# Shaping a minibinder against an AraC family regulator

The target is an AraC family transcriptional regulator from Methanospirillum, possibly a single domain of it: MMTSHRIITDPMYIIGIETRTSNQEVLITLPRMWQRLFQENLIAQVPNKISSDIYAIYTTYEGDHTKPYTYILGYQVRDLTEIPPGLTGITIAPASYEVFTARGRLPDAVAQTWEEIWTPEVDARRAYHTDFEIYGEKAANQEDGEVEICIGIA

The starting binder has 94 residues: MSEQEEILERLKRLVEIFRRSKGRPSASFGYALVQLSMQANPSVLEELKEELTREERKEVFRALYAQFYENDGGLSIDEEAKEFIRREYEELRR

Here is the predicted structure of the unmutated complex.
Amino acid sequence: MMTSHRIITDPMYIIGIETRTSNQEVLITLPRMWQRLFQENLIAQVPNKISSDIYAIYTTYEGDHTKPYTYILGYQVRDLTEIPPGLTGITIAPASYEVFTARGRLPDAVAQTWEEIWTPEVDARRAYHTDFEIYGEKAANQEDGEVEICIGIA
Amino acid sequence: MSEQEEILERLKRLVEIFRRSKGRPSASFGYALVQLSMQANPSVLEELKEELTREERKEVFRALYAQFYENDGGLSIDEEAKEFIRREYEELRR
């Protein structure tokens, strides 16, 4: 398994929808969030987007993966000066990431890549601050796509 | 391999991931479960059911029921498959 490192030196601003959840609830909560993103046409509601990439964000962990965290689906924006009613804005602080690239048939490849992340070796390196997945142009080809999974490291 | 056989094989792989993750599915797992179930006929759902333990069925079919009956937001699913999900969920909760 090959990964890369990425250092993000500037804050990233995200506007989207959020829910508080846990791994005991994700089978219900996360598909609902994705359904809501498309049904409410969230891309049309978020102003000043840097791109149409969808960011799926795991943040505000109460501890490690066994405790509650906040899940956000949204778009990267230039700043947080215009947050539509009913949406949330967050700042992802500068940090270092280990990047796992899911390749293949989507969404299956992303699920499989998370299995590689859930190992003791990787867990020892995780900061449990913010992790995110980027669904961009390479994710559009569902038969043979790519999704980056950025895991925050200490 | 037929389209339905391929969907079944993908669902089986998701079940294996779910087991190895000790119930720590990612957002992509839940999304994949819903997406593949939208494409599955009742025969595929029956075989998925047979792959699962009773406790796993409770979690999986609760999630599918929540998605297609409690959060019905225009997702297209075969009516017979949707009915299969309802019957299985109702049987599991007694």

Binder helices 2 and 4 meet a target helix bearing Leu27, Ile28, Pro31 and Gln35. Helix 1 and its following loop run along the target's stretch from Arg105 to Trp118.

All structures are computed, and so is every verdict on whether binding rises, falls or holds; nothing is measured. Each mutant is built from, and compared with, the working design, the best so far. Mutated positions always belong to the binder.

## The central helices and their loops

Problem: Arginine 24 contacts target His65 and Trp118, proline 25 touches target Leu27, and asparagine 71 hydrogen-bonds to target Gln35. What follows from changing arginine 24 to serine, proline 25 to leucine and asparagine 71 to tryptophan?

Solution: Predicted binding is essentially unchanged, so the working design stays. The bonds to target His65 and Gln35 vanish, but new backbone bonds to target Asn23 and Gln24, plus the tryptophan's broader packing, may compensate.

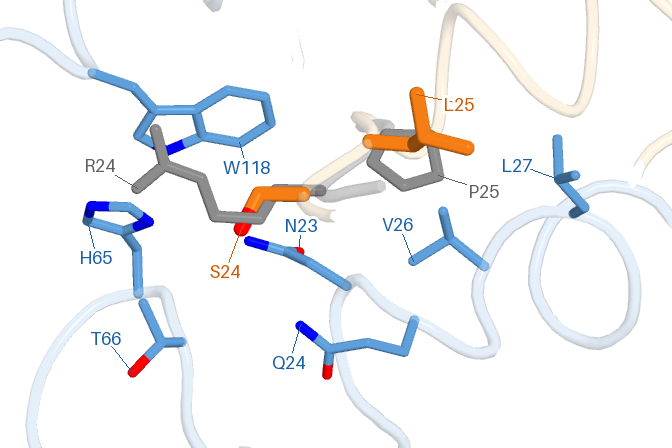
Arginine 24 to serine and proline 25 to leucine near target Asn23, Leu27 and His65, with old side chains gray, new ones orange and target residues blue. Only one of the repeated predictions is pictured each time, with dashes for its possible hydrogen bonds; only those that persist from model to model count as bonds in the text.

Problem: What about serine 28 to tyrosine, alanine 63 to tryptophan and aspartate 72 to glutamine? The serine meets target Val110 and Ala111, the alanine rests on target Leu27, and the aspartate grazes target Gln35.

Solution: This is predicted to diminish binding severely and is dropped. No reliable complex emerges, perhaps because large rings overfill spaces suited to small residues.

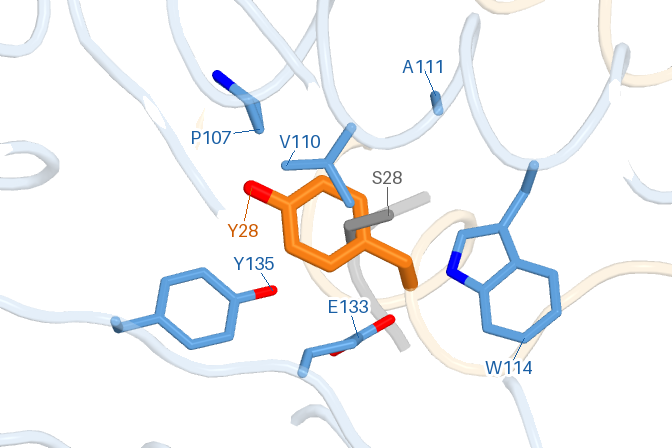
Serine 28 to tyrosine beside target Val110, Ala111 and Trp114.

Problem: Tyrosine 31 packs against target Trp34 and Pro107, alanine 66 against Ile28, and leucine 75 against Gln35. How does changing tyrosine 31 to phenylalanine, alanine 66 to glycine and leucine 75 to valine play out?

Solution: The mutations are expected to hurt and are not kept. Each smaller residue gives up some packing, and glycine may also loosen helix 4.

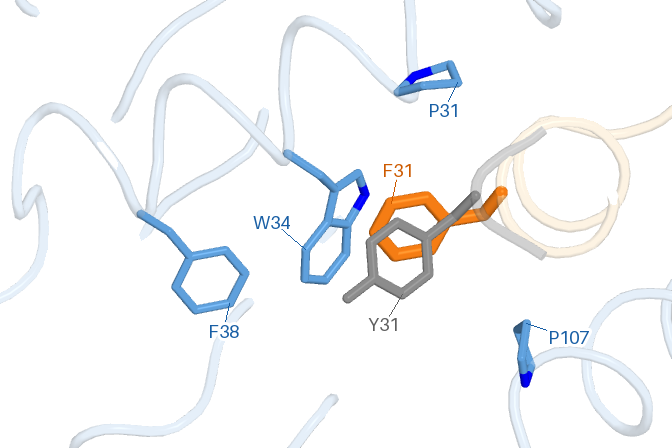
Tyrosine 31 to phenylalanine near target Trp34 and Pro107.

## Helix 1 and the neighboring contacts

Problem: Arginine 20 forms a salt bridge with target Glu115. What does arginine 20 to asparagine do?

Solution: It is predicted to leave binding about level, and arginine stays. Asparagine hydrogen-bonds to the same glutamate, suggesting that a neutral partner can suffice.

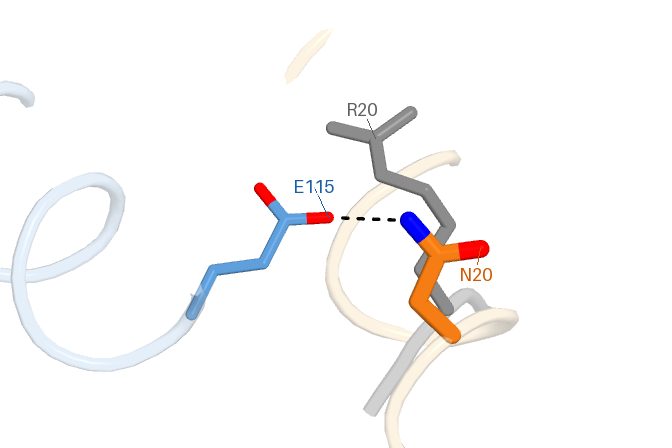
Arginine 20 to asparagine facing target Glu115.

Problem: How do phenylalanine 18 to leucine, arginine 20 to glutamate and glutamate 59 to serine fare? Of the original residues, the phenylalanine has no lasting target contact, the arginine pairs with target Glu115, and the glutamate brushes target Leu27.

Solution: Binding is predicted to weaken sharply, and the mutant is discarded. Its placement is uncertain. Repulsion from target Glu115 is plausible, as is disturbed packing within the binder.

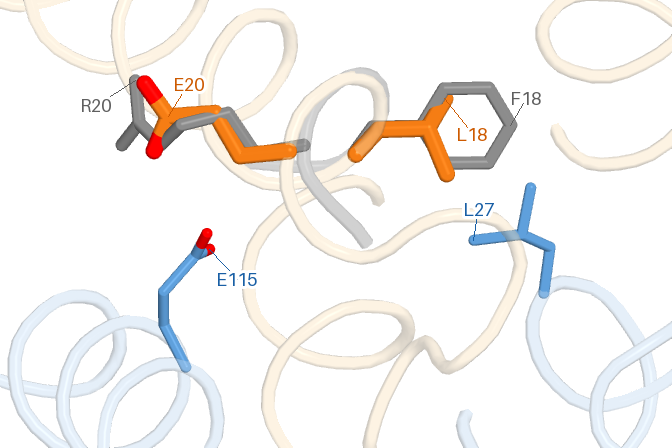
Arginine 20 to glutamate and phenylalanine 18 to leucine, with target Glu115 and Leu27.

Problem: Glycine 73 bonds through its backbone to target Gln39. What if we change glycine 73 to proline, arginine 20 to glutamine opposite target Glu115, and tyrosine 31 to methionine against target Trp34?

Solution: The set is predicted to diminish binding and is rejected. Glutamine and methionine keep their partners, but the bond to target Gln39 and nearby contacts with Gln35 disappear. Proline, rigid and lacking a backbone NH, may distort this loop.

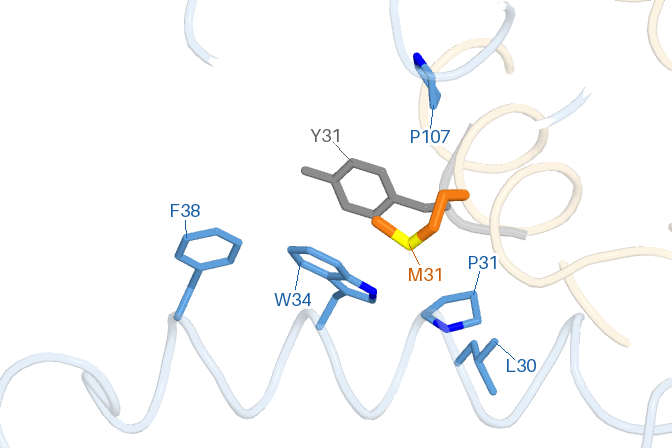
Tyrosine 31 to methionine among target Pro31, Trp34 and Pro107.

## Around the start of helix 2

Problem: Alanine 27 nestles against target Leu30 and Tyr58. What comes of alanine 27 to tryptophan, with tyrosine 31 to phenylalanine at target Trp34 and alanine 66 to tryptophan at target Ile28?

Solution: They are expected to hurt badly, and none is retained. The model finds no dependable binding arrangement; either tryptophan could crowd the interface.

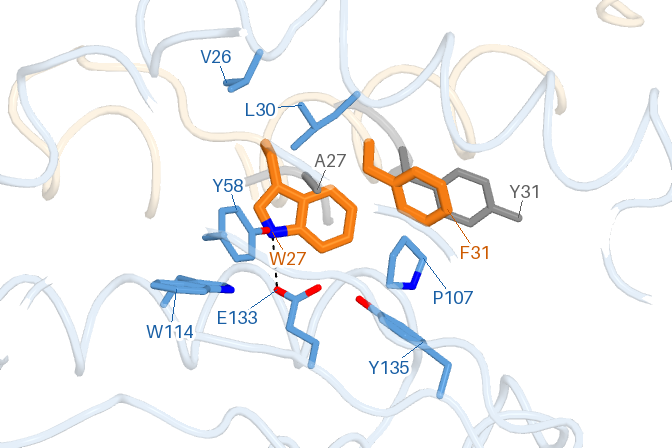
Alanine 27 to tryptophan and tyrosine 31 to phenylalanine near target Leu30, Tyr58 and Pro107.

Problem: At that same spot against target Leu30 and Tyr58, what does alanine 27 to serine do?

Solution: This mutation is predicted to boost binding and enters the working design. Serine keeps the packing, reaches target Tyr71, and hydrogen-bonds to target Tyr58 and Glu133. Its hydroxyl probably satisfies the pocket's polar groups while adding little bulk.

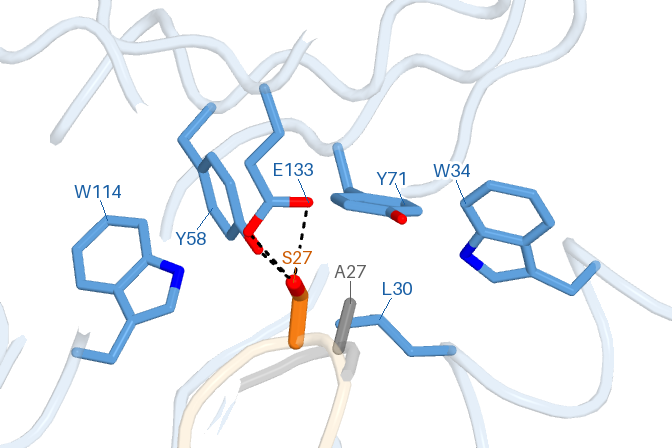
Alanine 27 to serine among target Leu30, Tyr58, Tyr71 and Glu133.

Problem: Proline 25 lies on target Val26 and Leu27, glutamate 59 skims Leu27, and glutamine 67 contacts Pro31 and the Ile28 backbone. What results from proline 25 to methionine, glutamate 59 to lysine and glutamine 67 to histidine?

Solution: Together they are predicted to strengthen binding, and all carry forward. Histidine bonds to the backbone of target Leu27 and packs on Ile28 and Pro31, while methionine and lysine keep the old contacts. The ring's fit may help, but its share is not isolated.

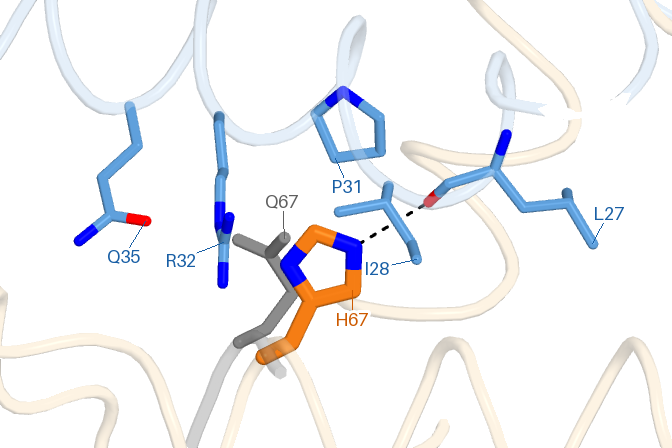
Glutamine 67 to histidine beside target Leu27, Ile28 and Pro31.

## The charged rim

Problem: Glutamate 6 and arginine 20 pair with target Arg105 and Glu115, and the backbone of glutamate 70 bonds to target Arg32. How does binding respond to glutamate 6 to isoleucine, arginine 20 to tyrosine and glutamate 70 to isoleucine?

Solution: A steep weakening is predicted, so the working design stands. No convincing complex forms in the model. Stripping charged partners from the rim is a possible cause.

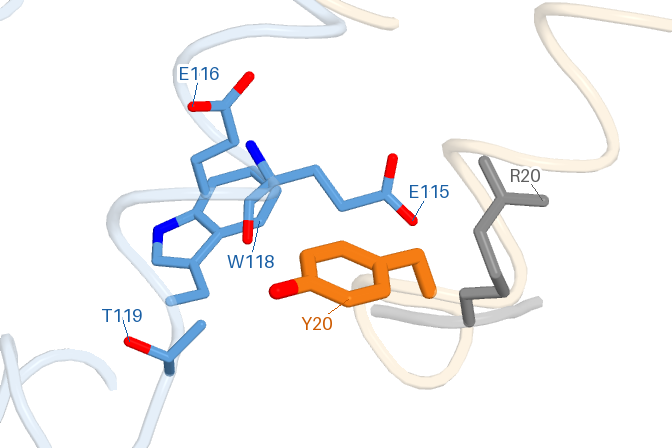
Arginine 20 to tyrosine near target Glu115 and Trp118, overlaid on the working design's pose.

Problem: What about arginine 10 to lysine, arginine 24 to aspartate and glutamate 88 to lysine? The first arginine pairs with target Asp108, the second contacts target His65 and Trp118, and the glutamate makes no persistent target contact.

Solution: These are expected to hurt greatly and are set aside. With no trustworthy pose, the cause is unclear, though aspartate may be repelled by target Asp123.

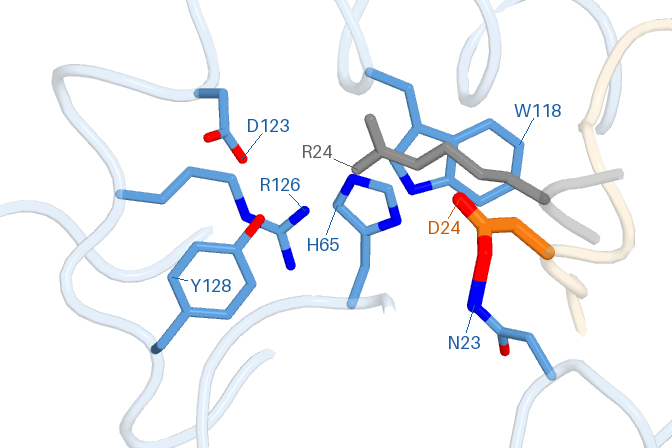
Arginine 24 to aspartate near target His65, Trp118 and Asp123.

## Helix 4 and the surrounding interface

Problem: Histidine 67 contacts target Leu27, Ile28 and Pro31, while asparagine 71 and leucine 75 meet target Gln35. What happens with histidine 67 to glutamine, asparagine 71 to histidine and leucine 75 to valine?

Solution: The combination is predicted to diminish binding strongly and is abandoned. Glutamine turns to target Gln35, the new histidine bonds to target Arg32 and Gln35, and valine scarcely makes contact. These bonds apparently cannot replace the lost packing and backbone bonds.

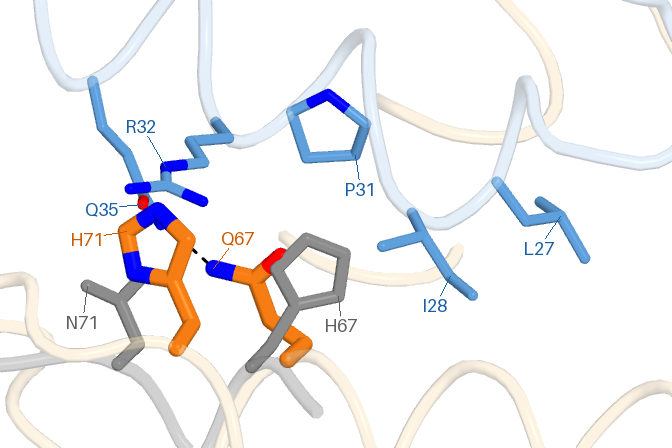
Histidine 67 to glutamine and asparagine 71 to histidine along target Ile28, Pro31, Arg32 and Gln35.

Problem: Asparagine 71 hydrogen-bonds to target Gln35. What does asparagine 71 to tyrosine do alone?

Solution: It is expected to hurt, so asparagine remains. The ring packs on target Arg32 and Gln35, but the hydrogen bond goes, as does binder Glu70's bond to Arg32. Those losses may matter in this setting, although the first mutant shed the Gln35 bond at no net cost.

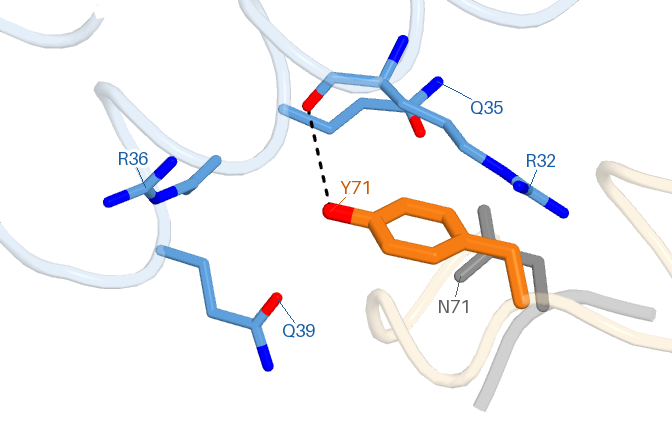
Asparagine 71 to tyrosine beside target Arg32 and Gln35.

Problem: Isoleucine 17 packs on target Ala111, Gln112 and Glu115. How does isoleucine 17 to glutamine fare with asparagine 71 to tryptophan and glycine 73 to histidine, at positions bonded to target Gln35 and Gln39?

Solution: Predicted binding weakens greatly, and the mutant goes no further. Every new residue makes a hydrogen bond, yet backbone bonds to target Arg32 vanish, as does packing on Gln112. The binder may sit less snugly.

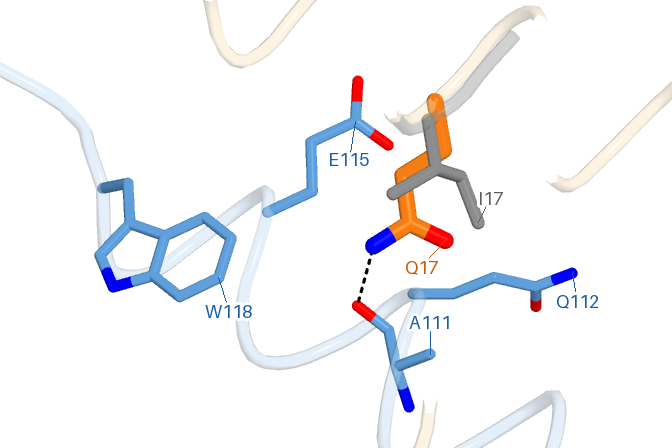
Isoleucine 17 to glutamine near target Ala111, Gln112 and Glu115.

Problem: Glycine 30 hardly reaches target Leu27 and Pro31, alanine 66 contacts Ile28 and Arg32, and asparagine 71 bonds to Gln35. What follows from glycine 30 to alanine, alanine 66 to lysine and asparagine 71 to tyrosine?

Solution: This mutant is predicted to boost binding and becomes the working design. Alanine packs against target Val26, Leu27 and Pro31, lysine and tyrosine both touch Ile28, and the loop before helix 2 gains backbone bonds to target Asn23. Since tyrosine alone was unfavorable, the gain probably involves its companions; alanine may fill a gap and steady the helix.

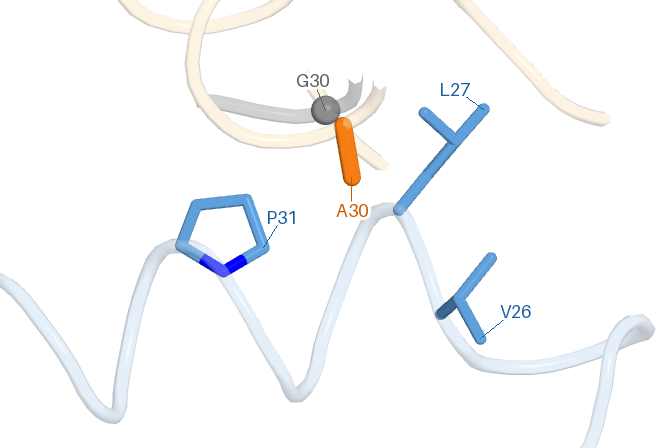
Glycine 30 to alanine against target Val26, Leu27 and Pro31.

Problem: Glycine 74, in the loop after helix 4, has no regular target contact. What does glycine 74 to proline do?

Solution: It is predicted to weaken binding drastically, so glycine stays. Proline only grazes target Gln39, and the distant bonds to target Asn23 disappear. Local contacts do not explain this; the loop may need a shape that proline forbids.

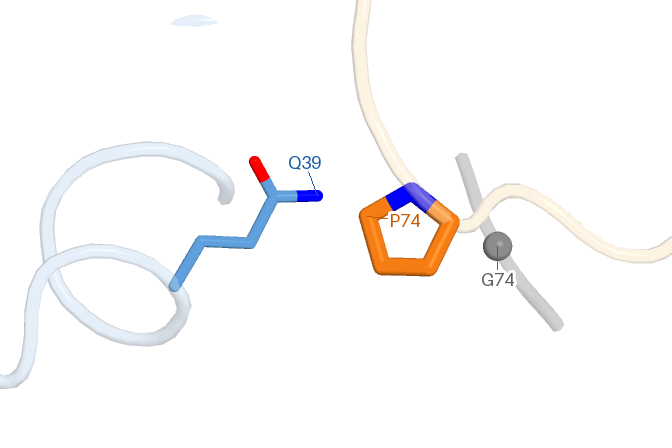
Glycine 74 to proline near target Gln39.

## What the target favors

The best design overall carries Met25, Ser27, Ala30, Lys59, Lys66, His67 and Tyr71: MSEQEEILERLKRLVEIFRRSKGRMSSSFAYALVQLSMQANPSVLEELKEELTREERKKVFRALYKHFYEYDGGLSIDEEAKEFIRREYEELRR

Its modelled interface is confident, and it is predicted to bind far more strongly than the starting binder.

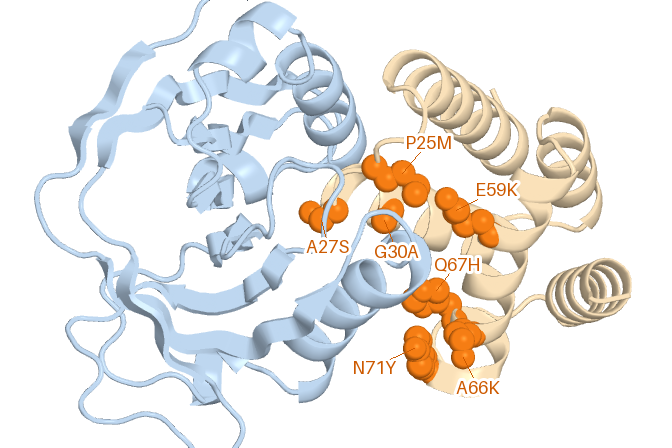
The final complex, with target pale blue, binder pale orange and side chains differing from the start as orange spheres.

The predictions favor close packing around target Leu27, Ile28 and Pro31, supplied by binder Met25, Ala30, Ala63, Lys66 and His67, with the histidine also bonding to the target backbone. Binder Tyr71 joins this patch, but is supported only alongside Ala30 and Lys66. The clearest single preference is a small hydroxyl side chain at binder position 27, beside target Tyr58 and Tyr71.

Along the rim, the favored design keeps Glu6 and Arg10 opposite target Arg105 and Asp108, and hydrophobic Ile17 against target Gln112. Arginine or asparagine at position 20 suits target Glu115.

The predictions discourage proline at binder position 74. Less certainly, because they appear only in combinations, they also discourage proline at 73, large rings at 27, 28, 63 and 66, and acidic residues at 20 and 24.